A methionine on one of the target's helices lay in the middle of the binding site, with lysines, alanines and threonines around it. The target was a restriction system protein Mrr-like N-terminal domain-containing protein, and the binder was a nanobody. Every structure and binding outcome here came from computation, with no experimental measurement behind it.

Target sequence: MSRRREEQDLMDKTILAMLAKGHVHWTDLEKKVLATCHPSATRTRFDNRLRYLLKKGYIERVSRGIYRVTESGEKYMEII

Starting nanobody: QVQLQESGGGLVQAGGSLRLSCAASGSLKNMFFEGWYRQAPGKEREFVATILFSYFMLYADSVKGRFTISRDNAKNTVYLQMNSLKPEDTAVYYCAVYSLGKGSTRGLQYYWGQGTQVTVSS

Predicted starting complex, target first:
């Protein structure tokens, strides 16, 4: 089932790329990620990946609804 | 009003190469995605490659190492160089550009080309 893993990696990389630009509140992030990862993306999958990236320290909250990518997140983006 | 026109599709033998072009007419504001999807008969449309924010290149695993996406800013054109083509690459390839304006009144805008057929014979 490599397709599911590919879809997760694409979503992770999309989230990280968007946050590396430093531009988006989570609502804009969600819209862009779901559009990029269409048709497999859902709000539930986005939420799960966001929580995963937070838990791993690849992203972090800087204020309510605002995230940034960490140095480890940038490295992770390069290998996936 | 933005229109996308693909070109460069065709018939090629396995192992061969093609270069797809996507020329945009009009002015694209707040663009964040420029890329390619493909759809084979009886299958769902699938992501192939993108340049996010004109900077981050992402590829589907099935095409990594074989396909390269690039952009010519002067021509407002995105390219997909497809090398080492396989029969499973046979599909209609669609150029796509997405934009999202700032503020709640501006929605996500999707622009799609008409598609170009790529057929890879064994």
């Amino acid at each position: 089932m490599s397709r599911r893993r590919e879809e997760q990696d694409l979503m992770d990389k999309t989230i990280l790329a968007m946050l590396a630009k430093g531009h988006v509140h989570w609502t804009d992030l969600e819209k862009k990620v779901l559009a990029t990862c269409h048709p497999s993306a859902t709000r539930t999958r986005f939420d799960n990946r966001l929580r995963y990236l937070l838990k791993k320290g690849y992203i972090e909250r800087v204020s309510r609804g605002i995230y940034r990518v960490t140095e480890s997140g940038e490295k992770y983006m390069e290998i996936i | 009003q933005v229109q996308l026109q693909e070109s460069g599709g065709g018939l090629v033998q396995a192992g061969g190469s093609l270069r797809l072009s996507c020329a945009a007419s009009g002015s694209l504001k707040n663009m964040f995605f420029e890329g390619w999807y493909r759809q084979a008969p009886g299958k769902e449309r699938e992501f192939v490659a993108t340049i996010l924010f004109s900077y981050f290149m992402l590829y589907a695993d099935s095409v990594k190492g074989r396909f390269t996406i690039s952009r010519d800013n002067a021509k407002n054109t995105v390219y997909l160089q497809m090398n080492s083509l396989k029969p499973e690459d046979t599909a209609v390839y669609y150029c796509a550009v997405y934009s999202l304006g700032k503020g709640s009144t501006r929605g996500l805008q999707y622009y799609w080309g008409q598609g170009t057929q790529v057929t890879v014979s064994s």

Residues were numbered sequentially along each chain, without an antibody scheme. That methionine, target M18, was contacted by binder F32 in CDR1 and F53 in CDR2. The rest of the CDR2 contacts lay mainly along target L10 to K21, while CDR3 covered target D28, K31, K32 and A35. Each mutant was made from the best design so far, called the reference, and compared with it.

## Mutant 1: L108D

L108D in CDR3 was expected to reduce affinity greatly. The leucine had rested against target A35, and with aspartate the binder could not be placed reliably. An alanine methyl group offers a carboxylate nothing in exchange for its lost water, which may have been the cost.

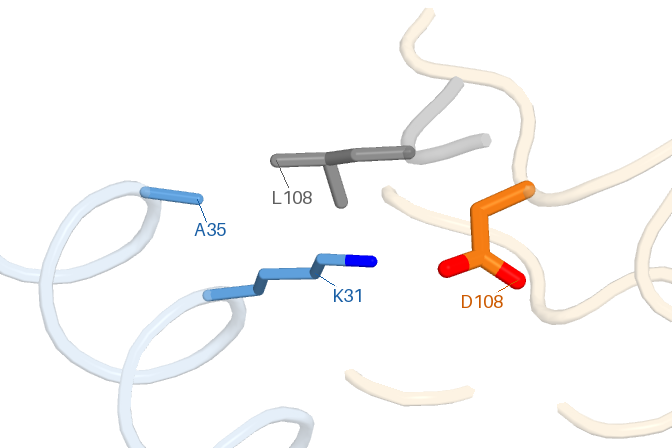
L108D laid onto the reference pose near target K31 and A35, with the old side chain gray, the new one orange and target residues blue. Here and below, any dashes link polar atoms that lie close in one sampled model; the description keeps to bonds found in a majority of the models.

## Mutant 2: F32N

With F32N in CDR1, predicted affinity was far lower. The ring had lain against target M18 and K32, and no dependable binding mode emerged without it. A small polar amide was probably a poor partner for methionine and the hydrocarbon stem of lysine.

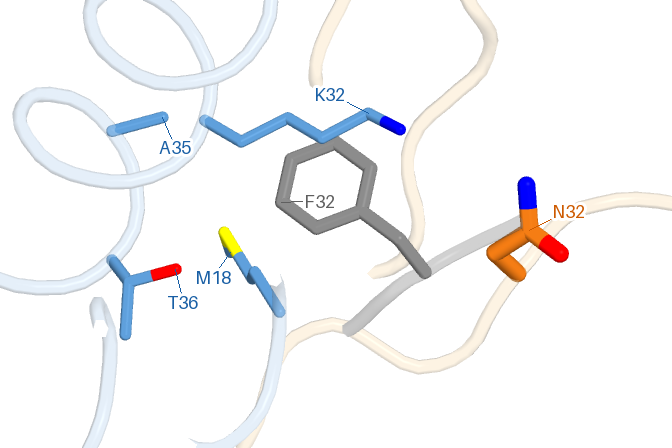
F32N superimposed on the reference pose, with target M18, K32, A35 and T36.

## Mutant 3: L108V

L108V left predicted binding essentially unchanged and was not kept. Valine retained the contact with target A35 and added K31. Binder Y37 gained a hydrogen bond to target H38, and the backbone of binder R106 gained one to target K31, while binder L58 lost target L10. A smaller branched hydrophobe seemed adequate here, though the extra bonds brought no net benefit.

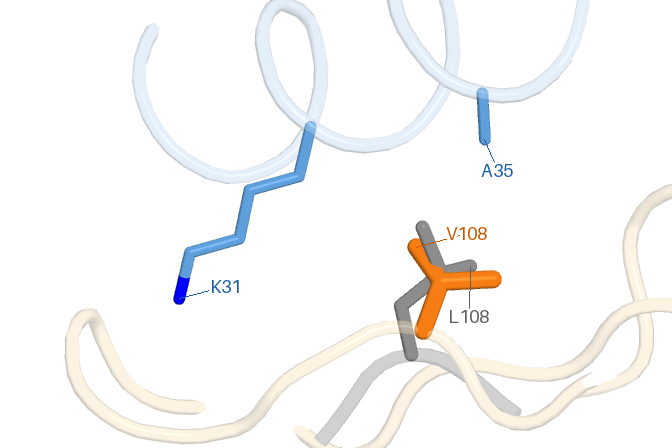
L108V beside target K31 and A35.

## Mutant 4: L108M

L108M was predicted to destabilize the complex severely. Leucine's contact with target A35 gave way to an uncertain pose. Since methionine is also nonpolar, the contrast with valine suggested that shape mattered, and that a long, flexible chain fitted less well than a branched one.

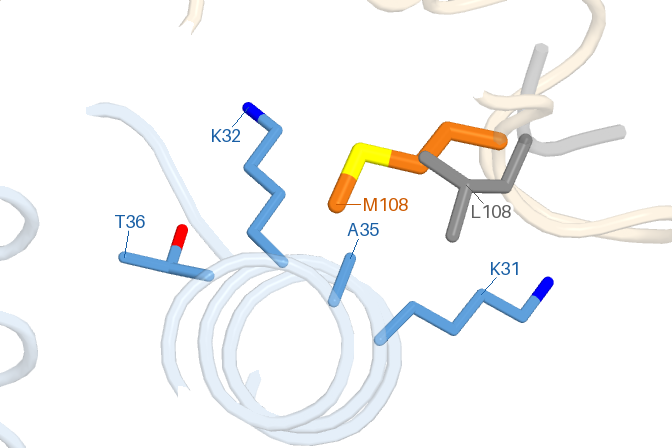
L108M overlaid on the reference pose, with target K31, K32, A35 and T36.

## Mutant 5: Y98F

Predicted affinity increased with Y98F in CDR3, and this mutant became the reference. The ring kept target A35 and now also reached H38, to which binder Y37 gained a hydrogen bond. Binder L52 and L58 lost contact with target T14 and L10, respectively. The tyrosine hydroxyl had made no hydrogen bond to the target, so removing it may have spared the interface an unsatisfied polar group.

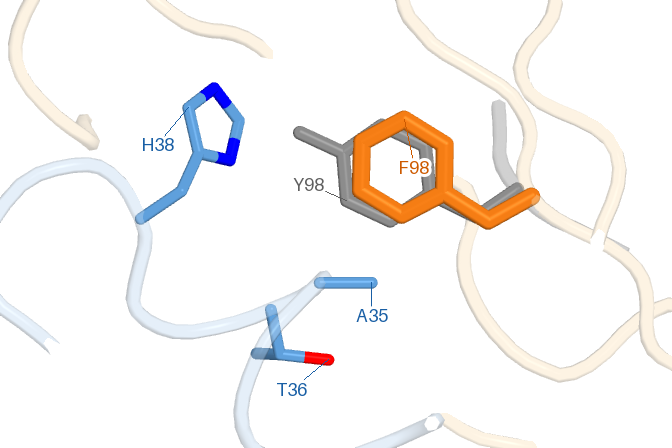
Y98F with target A35, T36 and H38.

## Mutant 6: F53Y

Predicted binding was reduced by F53Y in CDR2. The ring stayed against target M18 and K21, and the new hydroxyl formed a hydrogen bond to target K32. In the binder framework, however, Y37 lost its hydrogen bonds to target H38 and the A35 backbone, along with its packing against H38. Those losses may have outweighed the local gain, and the edit was set aside.

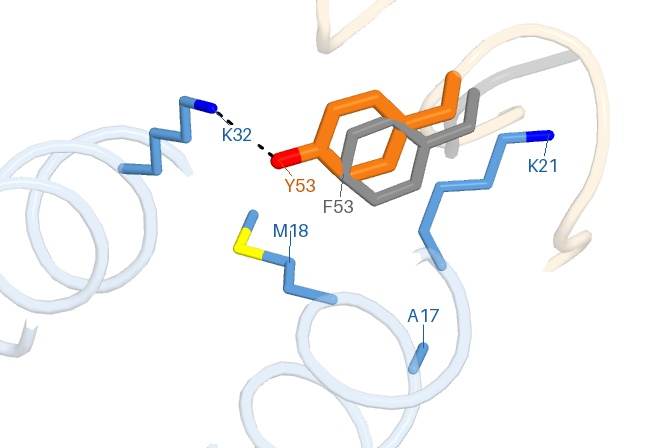
F53Y among target A17, M18, K21 and K32.

## Mutant 7: F33S

F33S in CDR1 was expected to enhance affinity and was carried forward with Y98F. Phenylalanine had leaned on target T36, which serine only grazed. Binder Y37 lost its hydrogen bonds to target H38 and the A35 backbone, and binder F56 lost target K21. These contacts did not explain the gain, but they showed that losing the two Y37 bonds was not always costly.

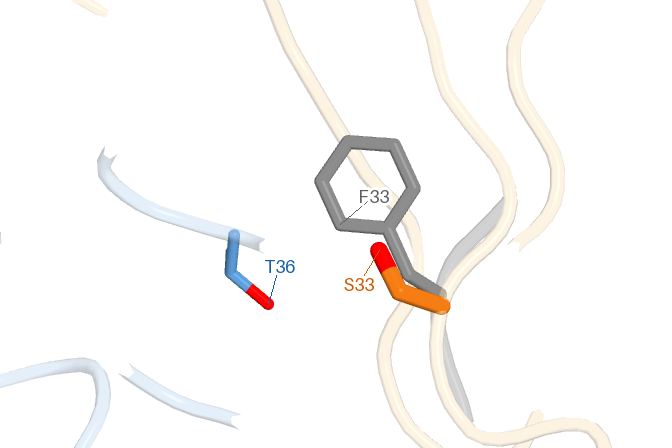
F33S next to target T36.

## Mutant 8: F98G

Predicted affinity decreased sharply with F98G. In the current reference the ring covered target A35 and T36, and with glycine no reliable pose was found. Deleting the side chain probably left a gap at the interface and may also have loosened CDR3.

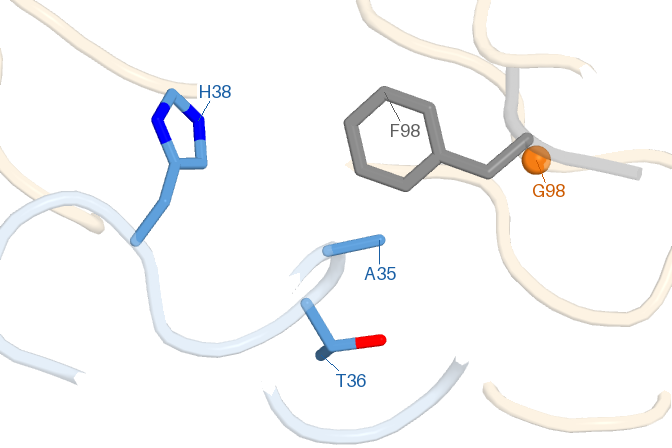
F98G with target A35, T36 and H38.

## Mutant 9: Y110L

After Y110L in CDR3, predicted binding was about the same, so the reference stood. Tyrosine had rested on target A35, whereas leucine hardly reached it, and binder F56 regained target K21. The contact from position 110 appeared either to be minor or to have been offset by that gain.

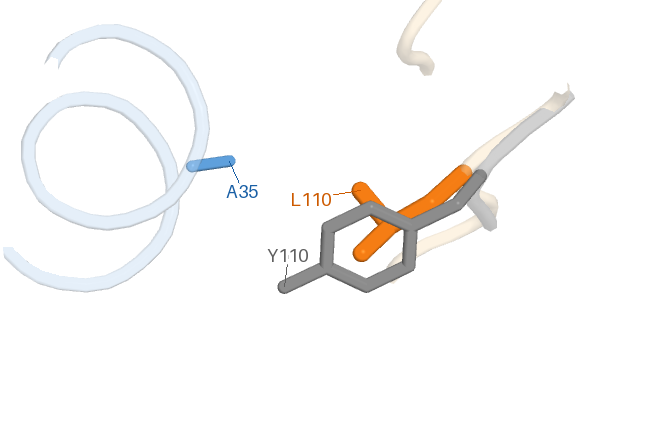
Y110L beside target A35.

## Mutant 10: F32Q

F32Q was predicted to destabilize the complex greatly. With the ring gone from target M18 and K32, the binder's placement became uncertain. Glutamine is one methylene longer than asparagine but also did badly, which pointed to a need for nonpolar surface that extra reach could not meet.

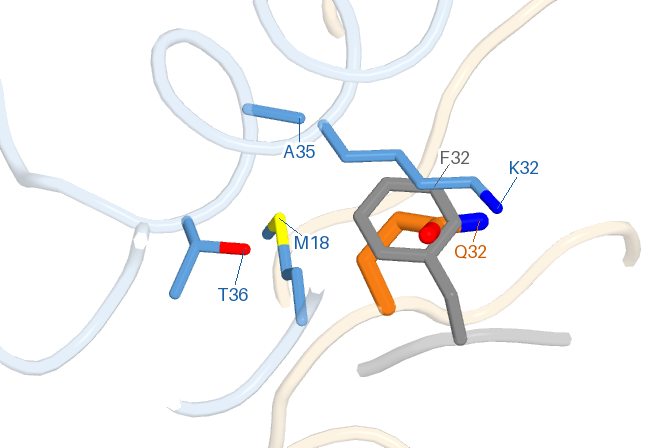
F32Q among target M18, K32, A35 and T36.

## Mutant 11: F56Q

F56Q in CDR2 gave a much lower predicted affinity. Phenylalanine had covered target A17 and A20, and the mutant had no trustworthy pose. Two alanines a helical turn apart make a shallow nonpolar patch, which likely suited a flat ring better than a flexible amide.

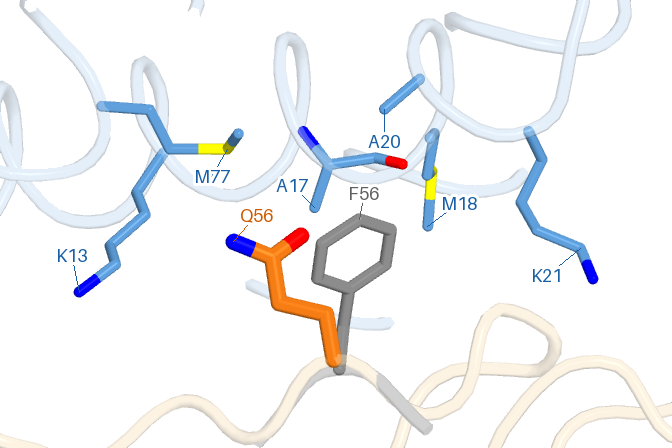
F56Q laid onto the reference pose, with target residues including A17, A20, K21 and M77.

## Mutant 12: Y55D

Y55D in CDR2 was expected to reduce affinity. Tyrosine had only brushed target K21, while aspartate formed a salt bridge with it, so the contacts alone did not account for the decline. An exposed ion pair often yields little, because both partners are already well solvated.

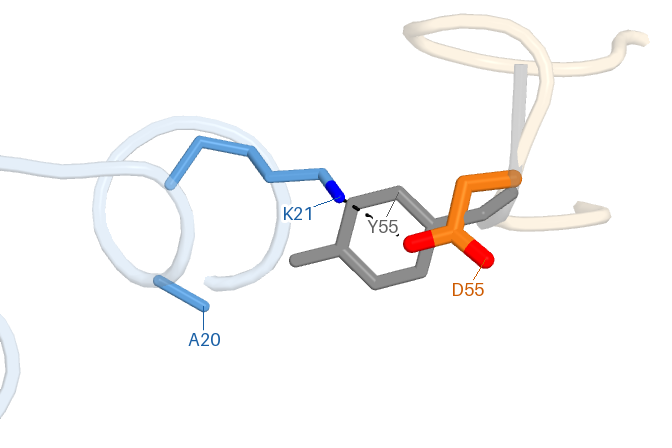
Y55D near target A20 and K21.

## Mutant 13: F53Y

F53Y, now made on the reference carrying F33S, was predicted to stabilize the complex and was kept. As before, tyrosine preserved the packing against target M18 and K21 and added a hydrogen bond to K32. Binder F56 regained target K21, and binder L100 lost target K31.

The two backgrounds differed only at binder position 33. The Y37 hydrogen bonds lost in mutant 6 were already absent here, and Y37 kept its packing against target H38, so the new bond may have come at less cost.

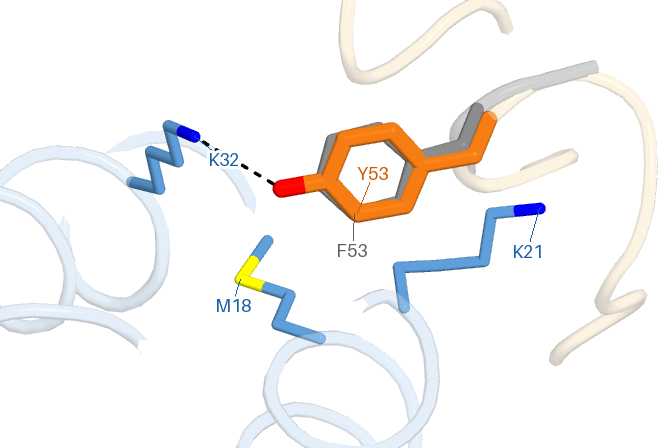
F53Y with target M18, K21 and K32.

## Mutant 14: F32Q

When F32Q was repeated on the new reference, predicted binding was greatly reduced. Removing the ring from target M18 and K32 again left no dependable pose. Binder Y53 touched both of those residues but apparently could not compensate.

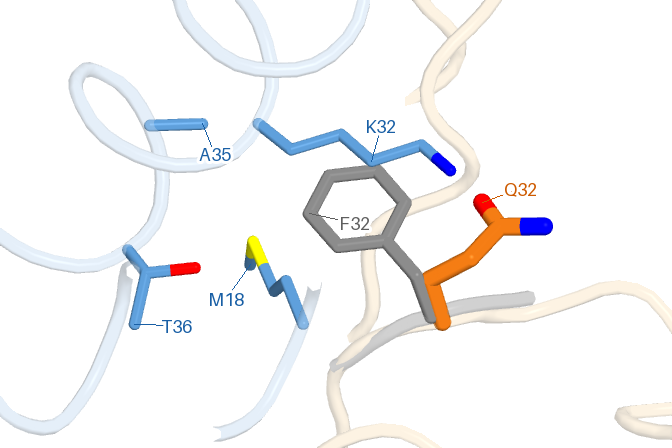
F32Q superimposed on the reference pose near target M18, K32, A35 and T36.

## Mutant 15: L52Q

With L52Q in CDR2, predicted affinity decreased steeply. Leucine had sat against target T14 and M18, and the glutamine mutant could not be positioned with confidence. The two side chains are similar in size, so added polarity beside the methionine was the likelier cause.

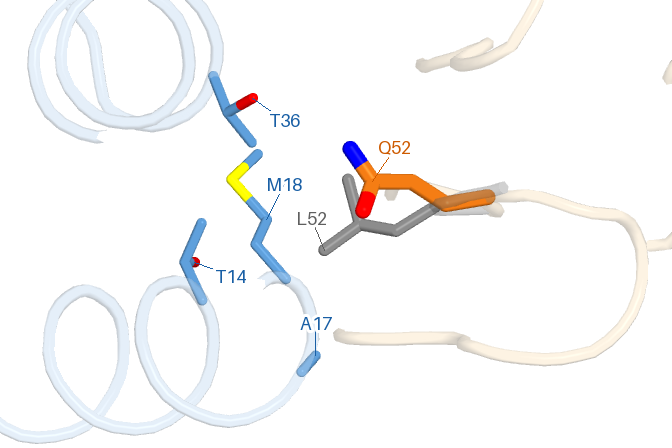
L52Q overlaid on the reference pose, with target T14, A17, M18 and T36.

## Mutant 16: F98Y

Predicted affinity was lower with F98Y, which restored the starting residue. Both rings lay against target A35 and T36, so the contacts did not distinguish them. The result agreed with mutant 5 and supported the inference that a hydroxyl was a liability here.

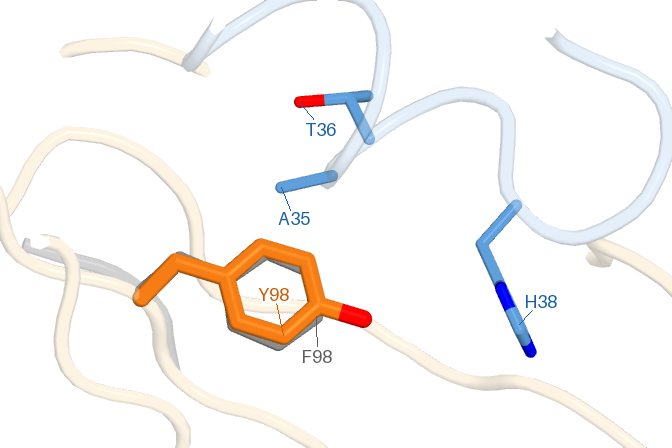
F98Y beside target A35, T36 and H38.

## Mutant 17: F98G

F98G, retried with binder Y53 present, was expected to reduce affinity severely. Glycine made no consistent target contact in place of the ring's packing against A35 and T36, and binder Y37 came away from target H38. The ring thus seemed to support a neighbouring contact as well as making its own.

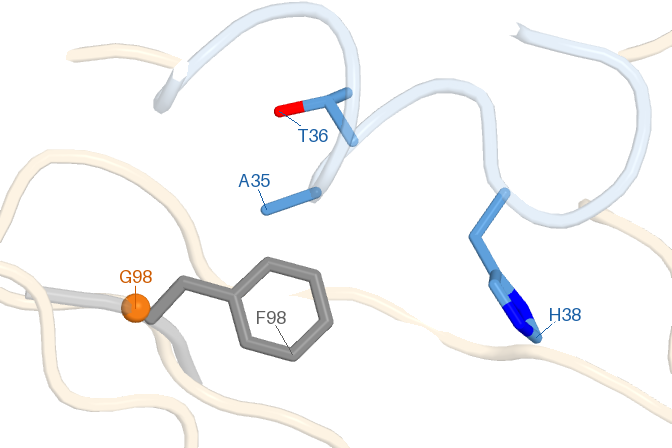
F98G near target A35, T36 and H38.

## Mutant 18: F32N

On the current reference, F32N was predicted to destabilize the complex strongly. The contacts with target M18 and K32 gave way to an unreliable pose, as they had in the starting design. The accumulated edits had apparently not eased the dependence on this ring.

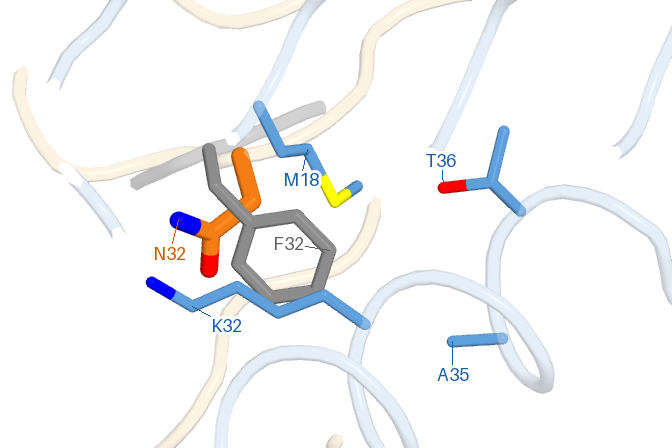
F32N among target M18, K32, A35 and T36.

## Mutant 19: L108I

Predicted binding was effectively unchanged by L108I, and leucine was retained. Isoleucine kept target A35 and added K31 and K32 without a clear benefit. Together with the valine, methionine and aspartate results, this suggested a preference for a branched aliphatic side chain.

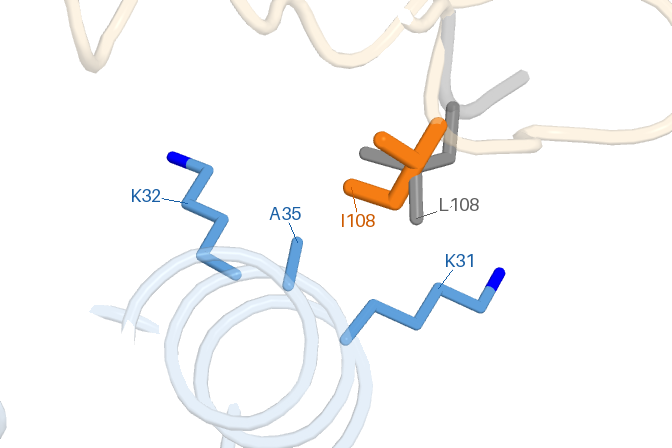
L108I with target K31, K32 and A35.

## Final design

The best design was mutant 13, which carried F33S, F53Y and Y98F. Its predicted affinity was far higher than that of the starting nanobody, and its interface was modelled with confidence.

Final nanobody: QVQLQESGGGLVQAGGSLRLSCAASGSLKNMFSEGWYRQAPGKEREFVATILYSYFMLYADSVKGRFTISRDNAKNTVYLQMNSLKPEDTAVYYCAVFSLGKGSTRGLQYYWGQGTQVTVSS

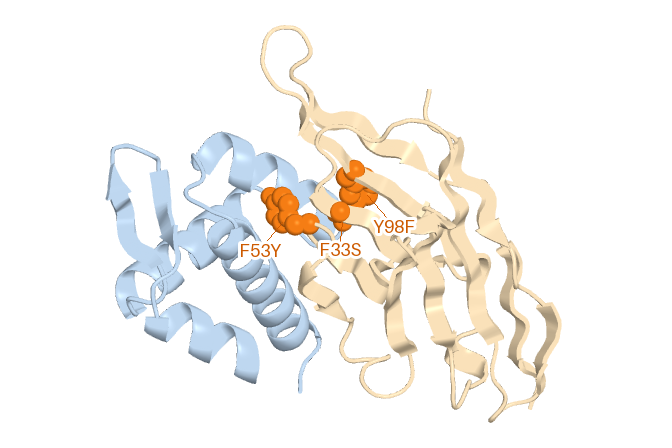
The whole final complex, with the target pale blue, the binder pale orange and the side chains from F33S, F53Y and Y98F as orange spheres.

The predictions favored a binder that covered the target's helices with nonpolar side chains. Binder F32 lay on target M18 and K32, binder L52 on target T14 and M18, and binder F56 on target A17, A20 and K21. Over target A35, they favored phenylalanine at binder position 98 and leucine, valine or isoleucine at 108, while 110 accepted tyrosine or leucine. Serine was preferred to phenylalanine at binder position 33, and only with that serine did tyrosine at 53, bonded to target K32, improve predicted binding. Framework residues Y37, F47 and W112 also touched the target but were never edited.

The predictions disfavored amides at binder positions 32, 52 and 56, glycine or tyrosine at 98, aspartate or methionine at 108, and aspartate at 55 despite its salt bridge. Overall, they favored preserving the hydrophobic packing first and judging each added polar contact in the design that would carry it.